# Shaping a minibinder for a Pseudomonas CBM-cenC protein

The target, from a Pseudomonas CBM-cenC domain-containing protein: MSSAKSTGVDKFDHYTDFKGGHTNGWDLVKNASVIEGEKDNYYCELTAVDGFPRLANENLPFGVGKSYEISILARGSSTTYGGAHLAVIVYGAVMEGNDTFKVTSHWETYKFSFTFTGEGWSTGAIWISQALIDFGDSVVDVDNIHIQEI

The 73-residue starting minibinder: MKVLKNKDGEILIVSYYNKKGEVKNAFDNAVGPDGKFEPDHVEDITKEELEEAIEEVEDEKYKEELKKVLEKI

A model of the two together, with the target as the first chain:
């Protein structure tokens, strides 16, 4: 018999589409703004104009030894030939795959996996940002940030 | 290459080009939110400046991570 006692903790699943200007636990720490685009499409825009942009969630209830996949819909622009880069910084974790991506002007999904070790961190902490090498006119837009236990 | 530093001048993130020309980050995965972690500014450094800064890093795992950056540049 399935009961409230047998419901256990569901696998972690956290999704953010910024709809209605809501950030679903992400903090707009620096050079990060929720933008209402056409047709009520919302996204977060990161800019490097005055330094390192930071969209952050440092209270993600990850479990030690559990693995997660993060996927992010992103696009970007830059007037310099270096381009724009989505950078994802996951603390307390061991990465599998690449966490820094050169984006295009088109919305594309970027993803990688990680295992939370809890080293130095009692909760999960993720910064979504740009590479420091990006020039000051670089822009990265992000949407559909999806973190799933795998 | 560029580094993100806190107010005390400690390196939090190194952003560099690897030998394939790809942008990569290296950071102290274990540094917690104890106030020393807060970013202050970005600055340019040379490979030689990174070599010098590595010697002052207290966390052995992070020091080793940064040494790996020197091999990838």

The binder's strands cover a hydrophobic patch formed by target F52, I89, L132 and I133, while a long binder loop meets target R54, Y91, W121 and W127. All structures and binding changes here are computed, not measured. Each mutant is built from and compared with the parent, the best design so far.

## The sheet and the long loop

Q: What does K2E/P33A do?

A: It is predicted to be neutral, so the parent stays. Binder E2 touches target L132 and I133 as lysine does, suggesting that charge matters little here. Binder residue 33 shifts from target W121 to G120.

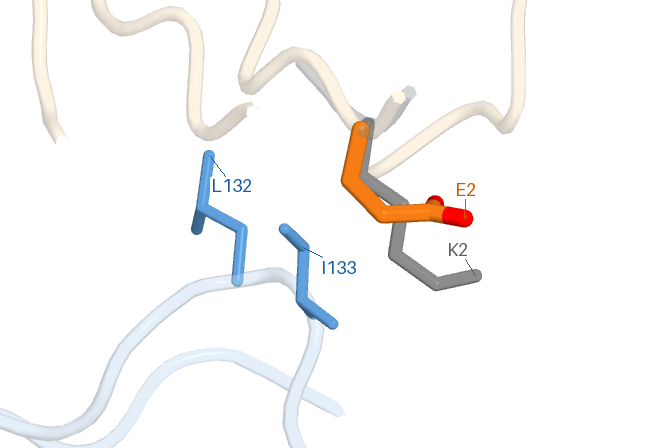
K2E beside target L132 and I133, with the old side chain gray, the new one orange and target residues blue. Each close-up shows one of several predicted models, with close polar atoms joined by dashes; the text goes by what most predictions agree on, which may be fewer bonds.

Q: How does V31R/F37L/E38G fare?

A: Computed binding goes down. Glycine cannot form binder E38's salt bridge to target R54, and binder residue 31 loses its backbone hydrogen bond to target W121. Either loss could contribute.

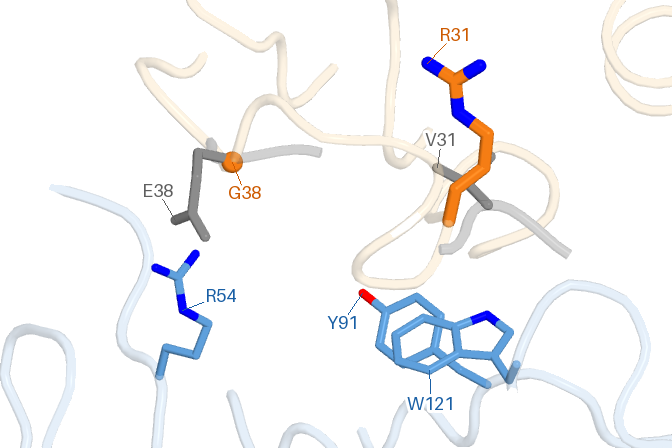
V31R and E38G with target R54, Y91 and W121.

Q: What about F27M/P33I?

A: This mutant is inferior by the score. Both positions keep their partners, but binder I13 leaves target F52 and the salt bridge to target R54 breaks, so the cost may be indirect.

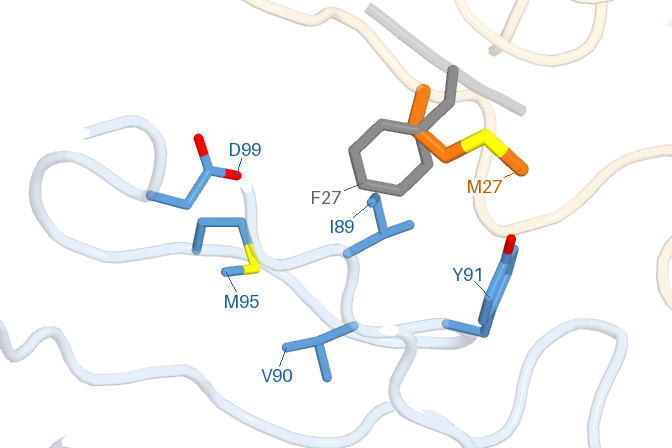
F27M near target I89 and Y91.

Q: What follows from P33S/F37K?

A: Computed binding goes up, and this becomes the parent. Binder S33 still rests against target W121, and binder K37 only grazes target W127, as phenylalanine does. The contacts do not explain the gain.

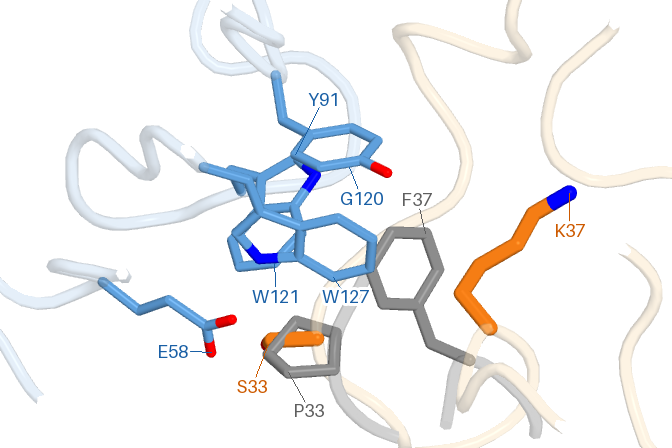
P33S/F37K near target W121 and W127.

Q: How does S15A/E65D compare?

A: It is predicted to be strongly deleterious, and the binder cannot be placed reliably. In the parent, S15 touches target L132 while binder E65 has no lasting partner, making the lost serine the likelier cause.

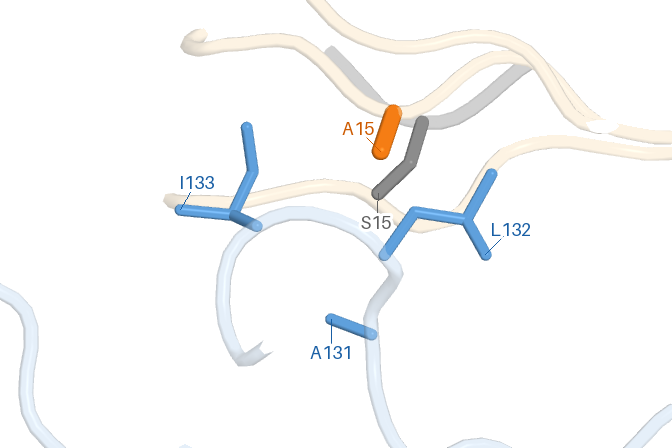
S15A beside target A131, L132 and I133.

Q: And S33M/V42L?

A: Computed binding goes down. Despite its size, binder M33 only brushes target W121. Binder residue 42 moves from target F135 to L132, and binder K2 also leaves F135, so poorer aromatic contact may be responsible.

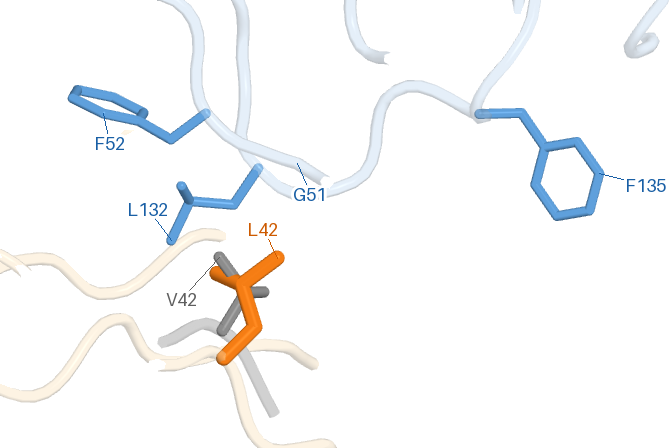
V42L near target L132 and F135.

Q: What happens with S15A/K24S/P39K?

A: Computed binding falls sharply, leaving the binder's placement uncertain. The replaced side chains supply a contact with target L132, a hydrogen bond to N98, and packing against R54 and W127, respectively. S15A is again suspect, but is not isolated.

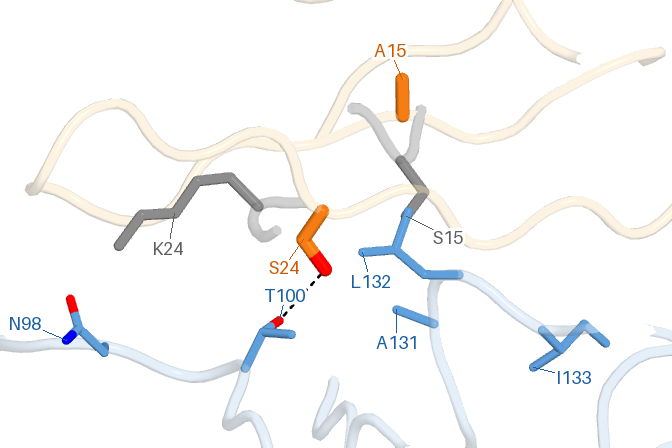
K24S and S15A near target N98 and L132.

## The loop along the target backbone

Q: What does K2R/N29Q/E38D do?

A: It is far inferior by the score. Binder Q29 keeps a hydrogen bond to the backbone of target V90 but loses those to G92 and A93. Binder D38, perhaps too short, forms no salt bridge with target R54.

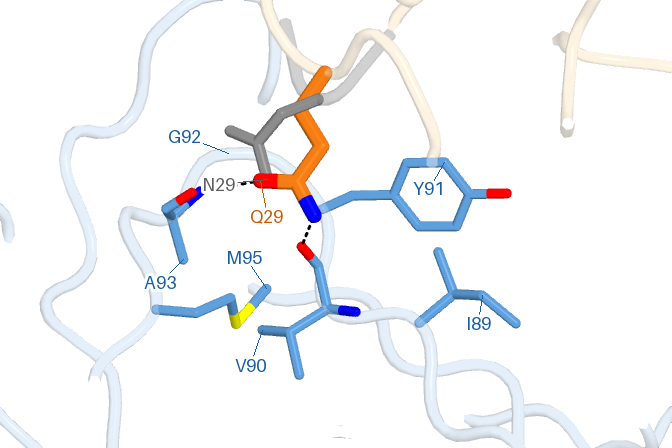
N29Q near target V90, Y91, G92 and A93.

Q: What about N29Q alone?

A: Computed binding is about unchanged, and the parent stays. Glutamine now bonds to the backbone of target V90, G92 and A93, like asparagine. The previous drop therefore probably involves K2R, E38D or the combination.

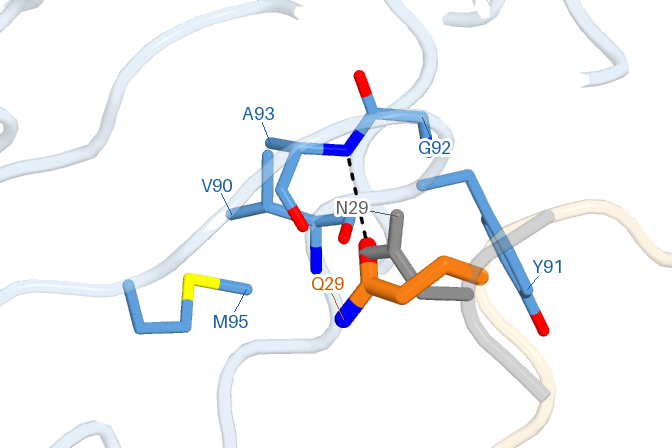
N29Q beside target V90, G92 and A93.

Q: How does D28H/N29Q/K37H fare?

A: It is predicted to be beneficial and becomes the parent. Binder H37 hydrogen-bonds to target E58 and nestles against Y91, W121 and W127, while binder H28 stays peripheral. A polar ring suits this acidic and aromatic corner, making K37H a plausible, unproven source of the gain.

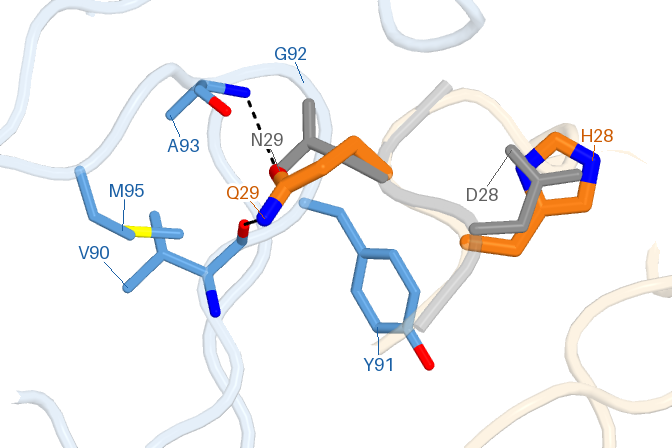
N29Q and D28H near target Y91, G92 and A93.

## The face of the sheet

Q: What follows from V23M/P39I?

A: Computed binding drops steeply, and no reliable complex emerges. In the parent, V23 meets target H85, and binder P39 meets target F52, R54 and W127. Added bulk or an altered loop shape could spoil that fit.

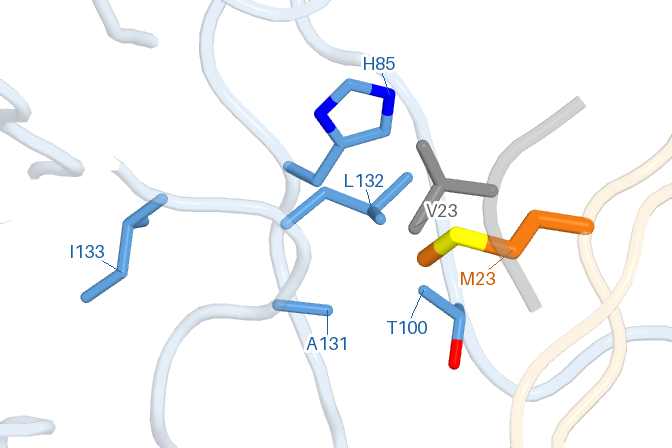
V23M near target H85 and I133.

Q: And L4R/Y16F?

A: The pair is predicted to be highly deleterious, with no dependable binding geometry. Binder L4 normally lies against target F52 and L132, an unlikely home for a charge. Binder Y16 only skims target I133, so it seems less implicated.

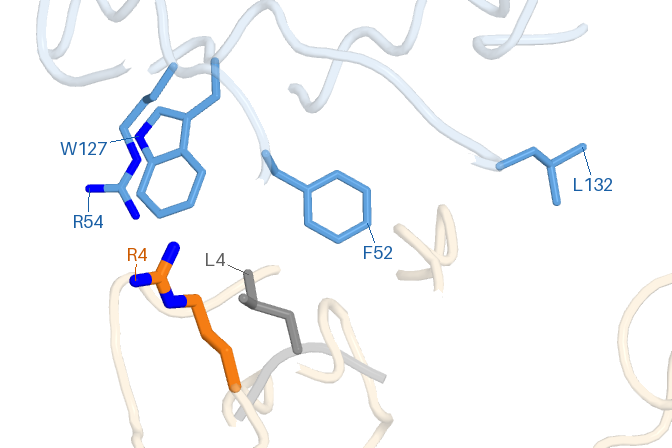
L4R beside target F52 and L132.

Q: How does L4I/V23I compare?

A: It is far inferior by the score. Binder I4 keeps its partners and I23 adds target A131 and I133, yet binder I13 loses target I89 and L132. Small shape changes may unsettle packing across the sheet.

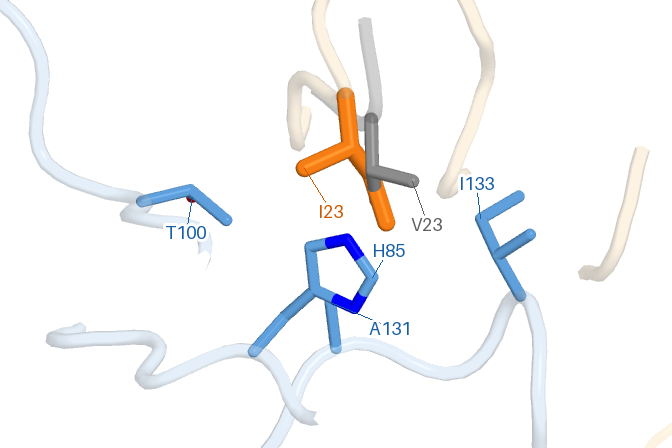
V23I with target H85, A131 and I133.

Q: What does N25T do?

A: Computed binding goes up, giving a new parent. Asparagine only grazes target A87 and T100, whereas threonine hydrogen-bonds to T100. Binder S15 also gains a bond to the backbone of target L132, and binder F27 regains target Y91. Threonine's preference for strands may help seat the sheet.

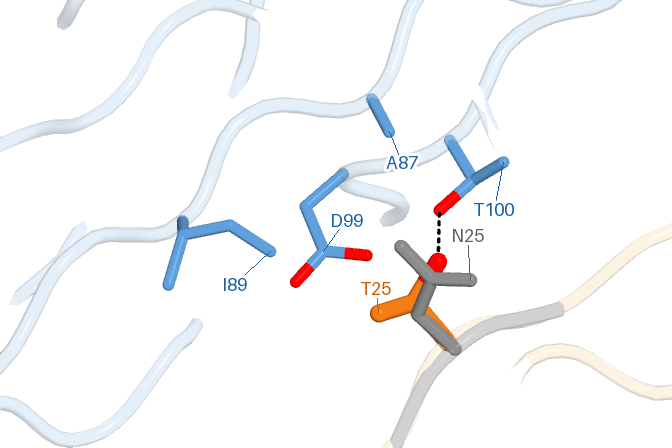
N25T near target A87 and T100.

## The aromatic contacts and their neighbors

Q: What happens with F27E/V31L?

A: Computed binding goes far down. Binder residue 27 loses target V90 and Y91 and brings a negative charge near target D99. That likely outweighs binder L31's added contact with target W127.

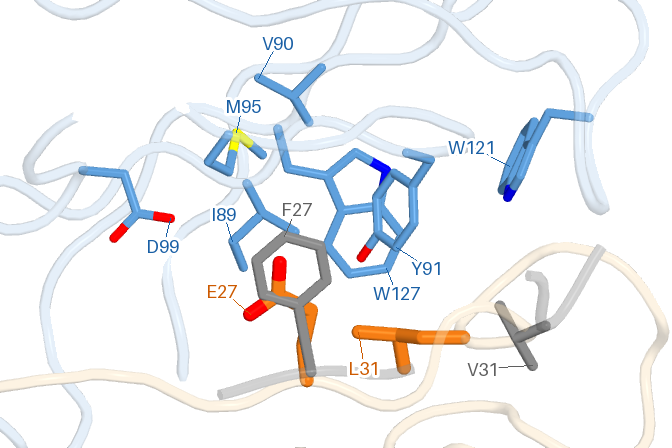
F27E/V31L near target Y91, D99 and W127.

Q: What about Q29N/S33P/H37F?

A: The mutant is inferior by the score. Binder N29 keeps the backbone bonds, and binder P33 still meets target W121. Binder F37 retains aromatic packing but cannot hydrogen-bond to target E58, which may explain the decline.

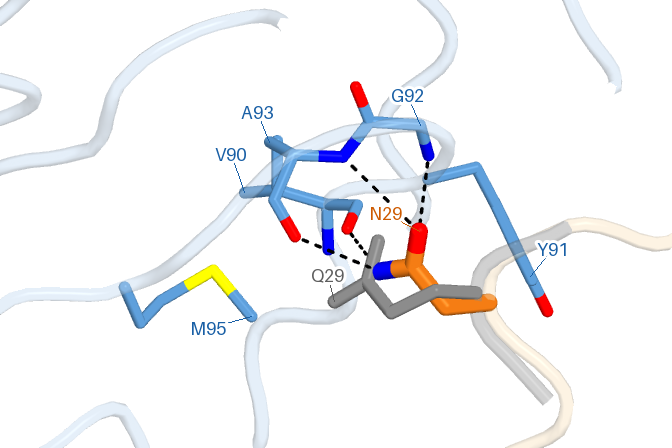
Q29N beside target V90, G92 and A93.

Q: How does T25N/Q29V/G32V fare?

A: It is predicted to be strongly deleterious, and its placement is unresolved. T25N undoes an earlier gain, and valine lacks the amide that binder Q29 offers the target backbone. Losing binder G32 may also strain the loop.

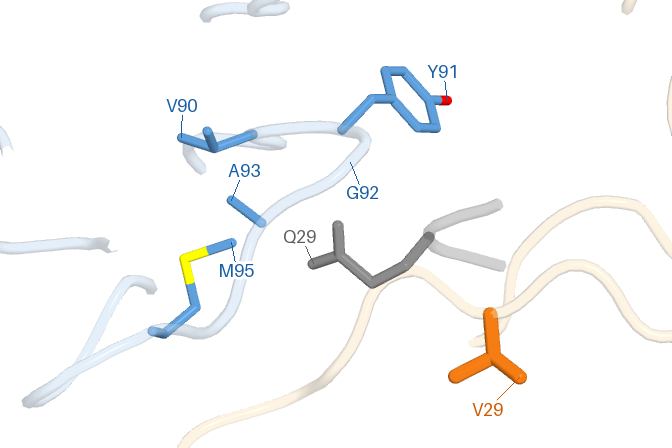
Q29V, laid onto the parent's pose, near target V90, G92 and A93.

Q: What does L4Y/G32T/V42I do?

A: Computed binding goes down. Binder Y4 keeps target F52 but loses L132, while binder I42 holds target F135. Binder Q29 loses hydrogen bonds to target V90 and G92, possibly because G32T reshapes the loop.

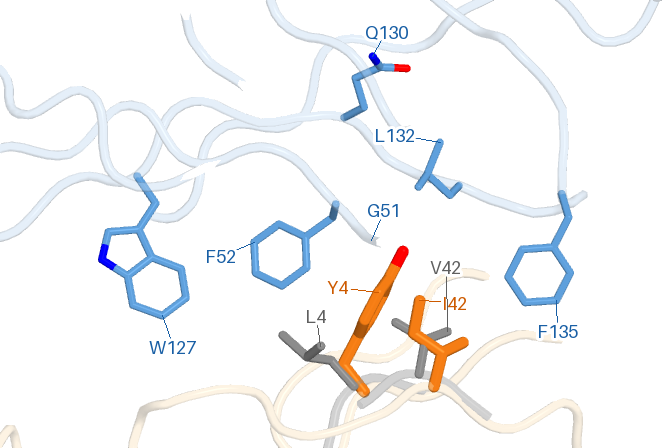
L4Y and V42I near target F52, L132 and F135.

Q: How does L4V/S15T/V23S compare?

A: It is far inferior by the score, with no trustworthy docked structure. Smaller side chains at binder positions 4 and 23 may leave gaps over target F52, L132, H85 and I133, and binder T15 may crowd target L132.

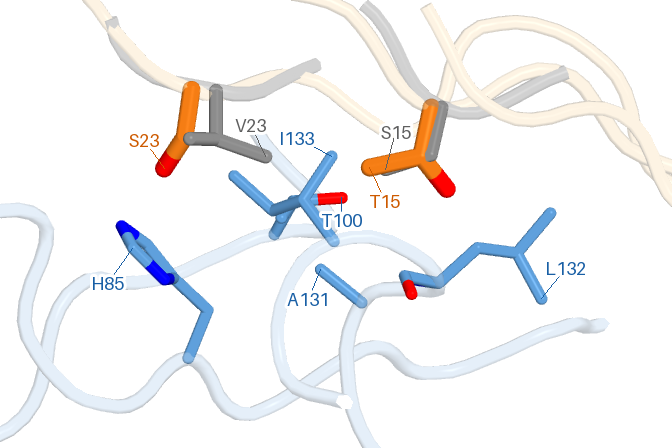
V23S and S15T, laid onto the parent's pose, near target H85, L132 and I133.

## What this target wants

The best design carries N25T/D28H/N29Q/S33P/F37H. Its computed binding is far above the starting design's, and its interface is predicted with confidence.

Its sequence: MKVLKNKDGEILIVSYYNKKGEVKTAFHQAVGSDGKHEPDHVEDITKEELEEAIEEVEDEKYKEELKKVLEKI

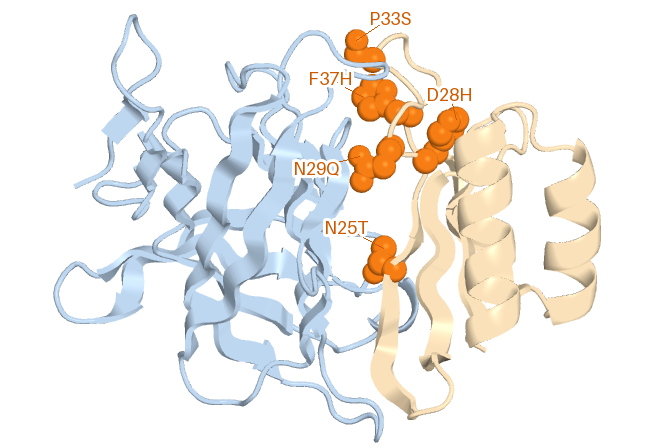
The final complex, with the target pale blue, the binder pale orange and side chains that differ from the start as orange spheres.

The predictions favor a closely fitted hydrophobic sheet: binder L4, I13, V23 and F27 against target F52, H85, I89, Y91, L132 and I133. Small hydroxyl side chains complement it, with binder S15 bonding to the backbone of target L132 and binder T25 to target T100. N25T is the only gain traced to a single substitution.

In the binder loop, they favor an amide at 29, either asparagine or glutamine, for the target backbone from V90 to A93. Histidine at 37 offers both a hydrogen bond to target E58 and a ring for W121 and W127, while glutamate at 38 reaches target R54.

The changes to avoid are less certain, since each comes alongside others. The predictions argue against putting charge at binder positions 4 or 27, shortening E38, replacing S15, G32 or P39, and reshaping L4 and V23, even with similar hydrophobic side chains.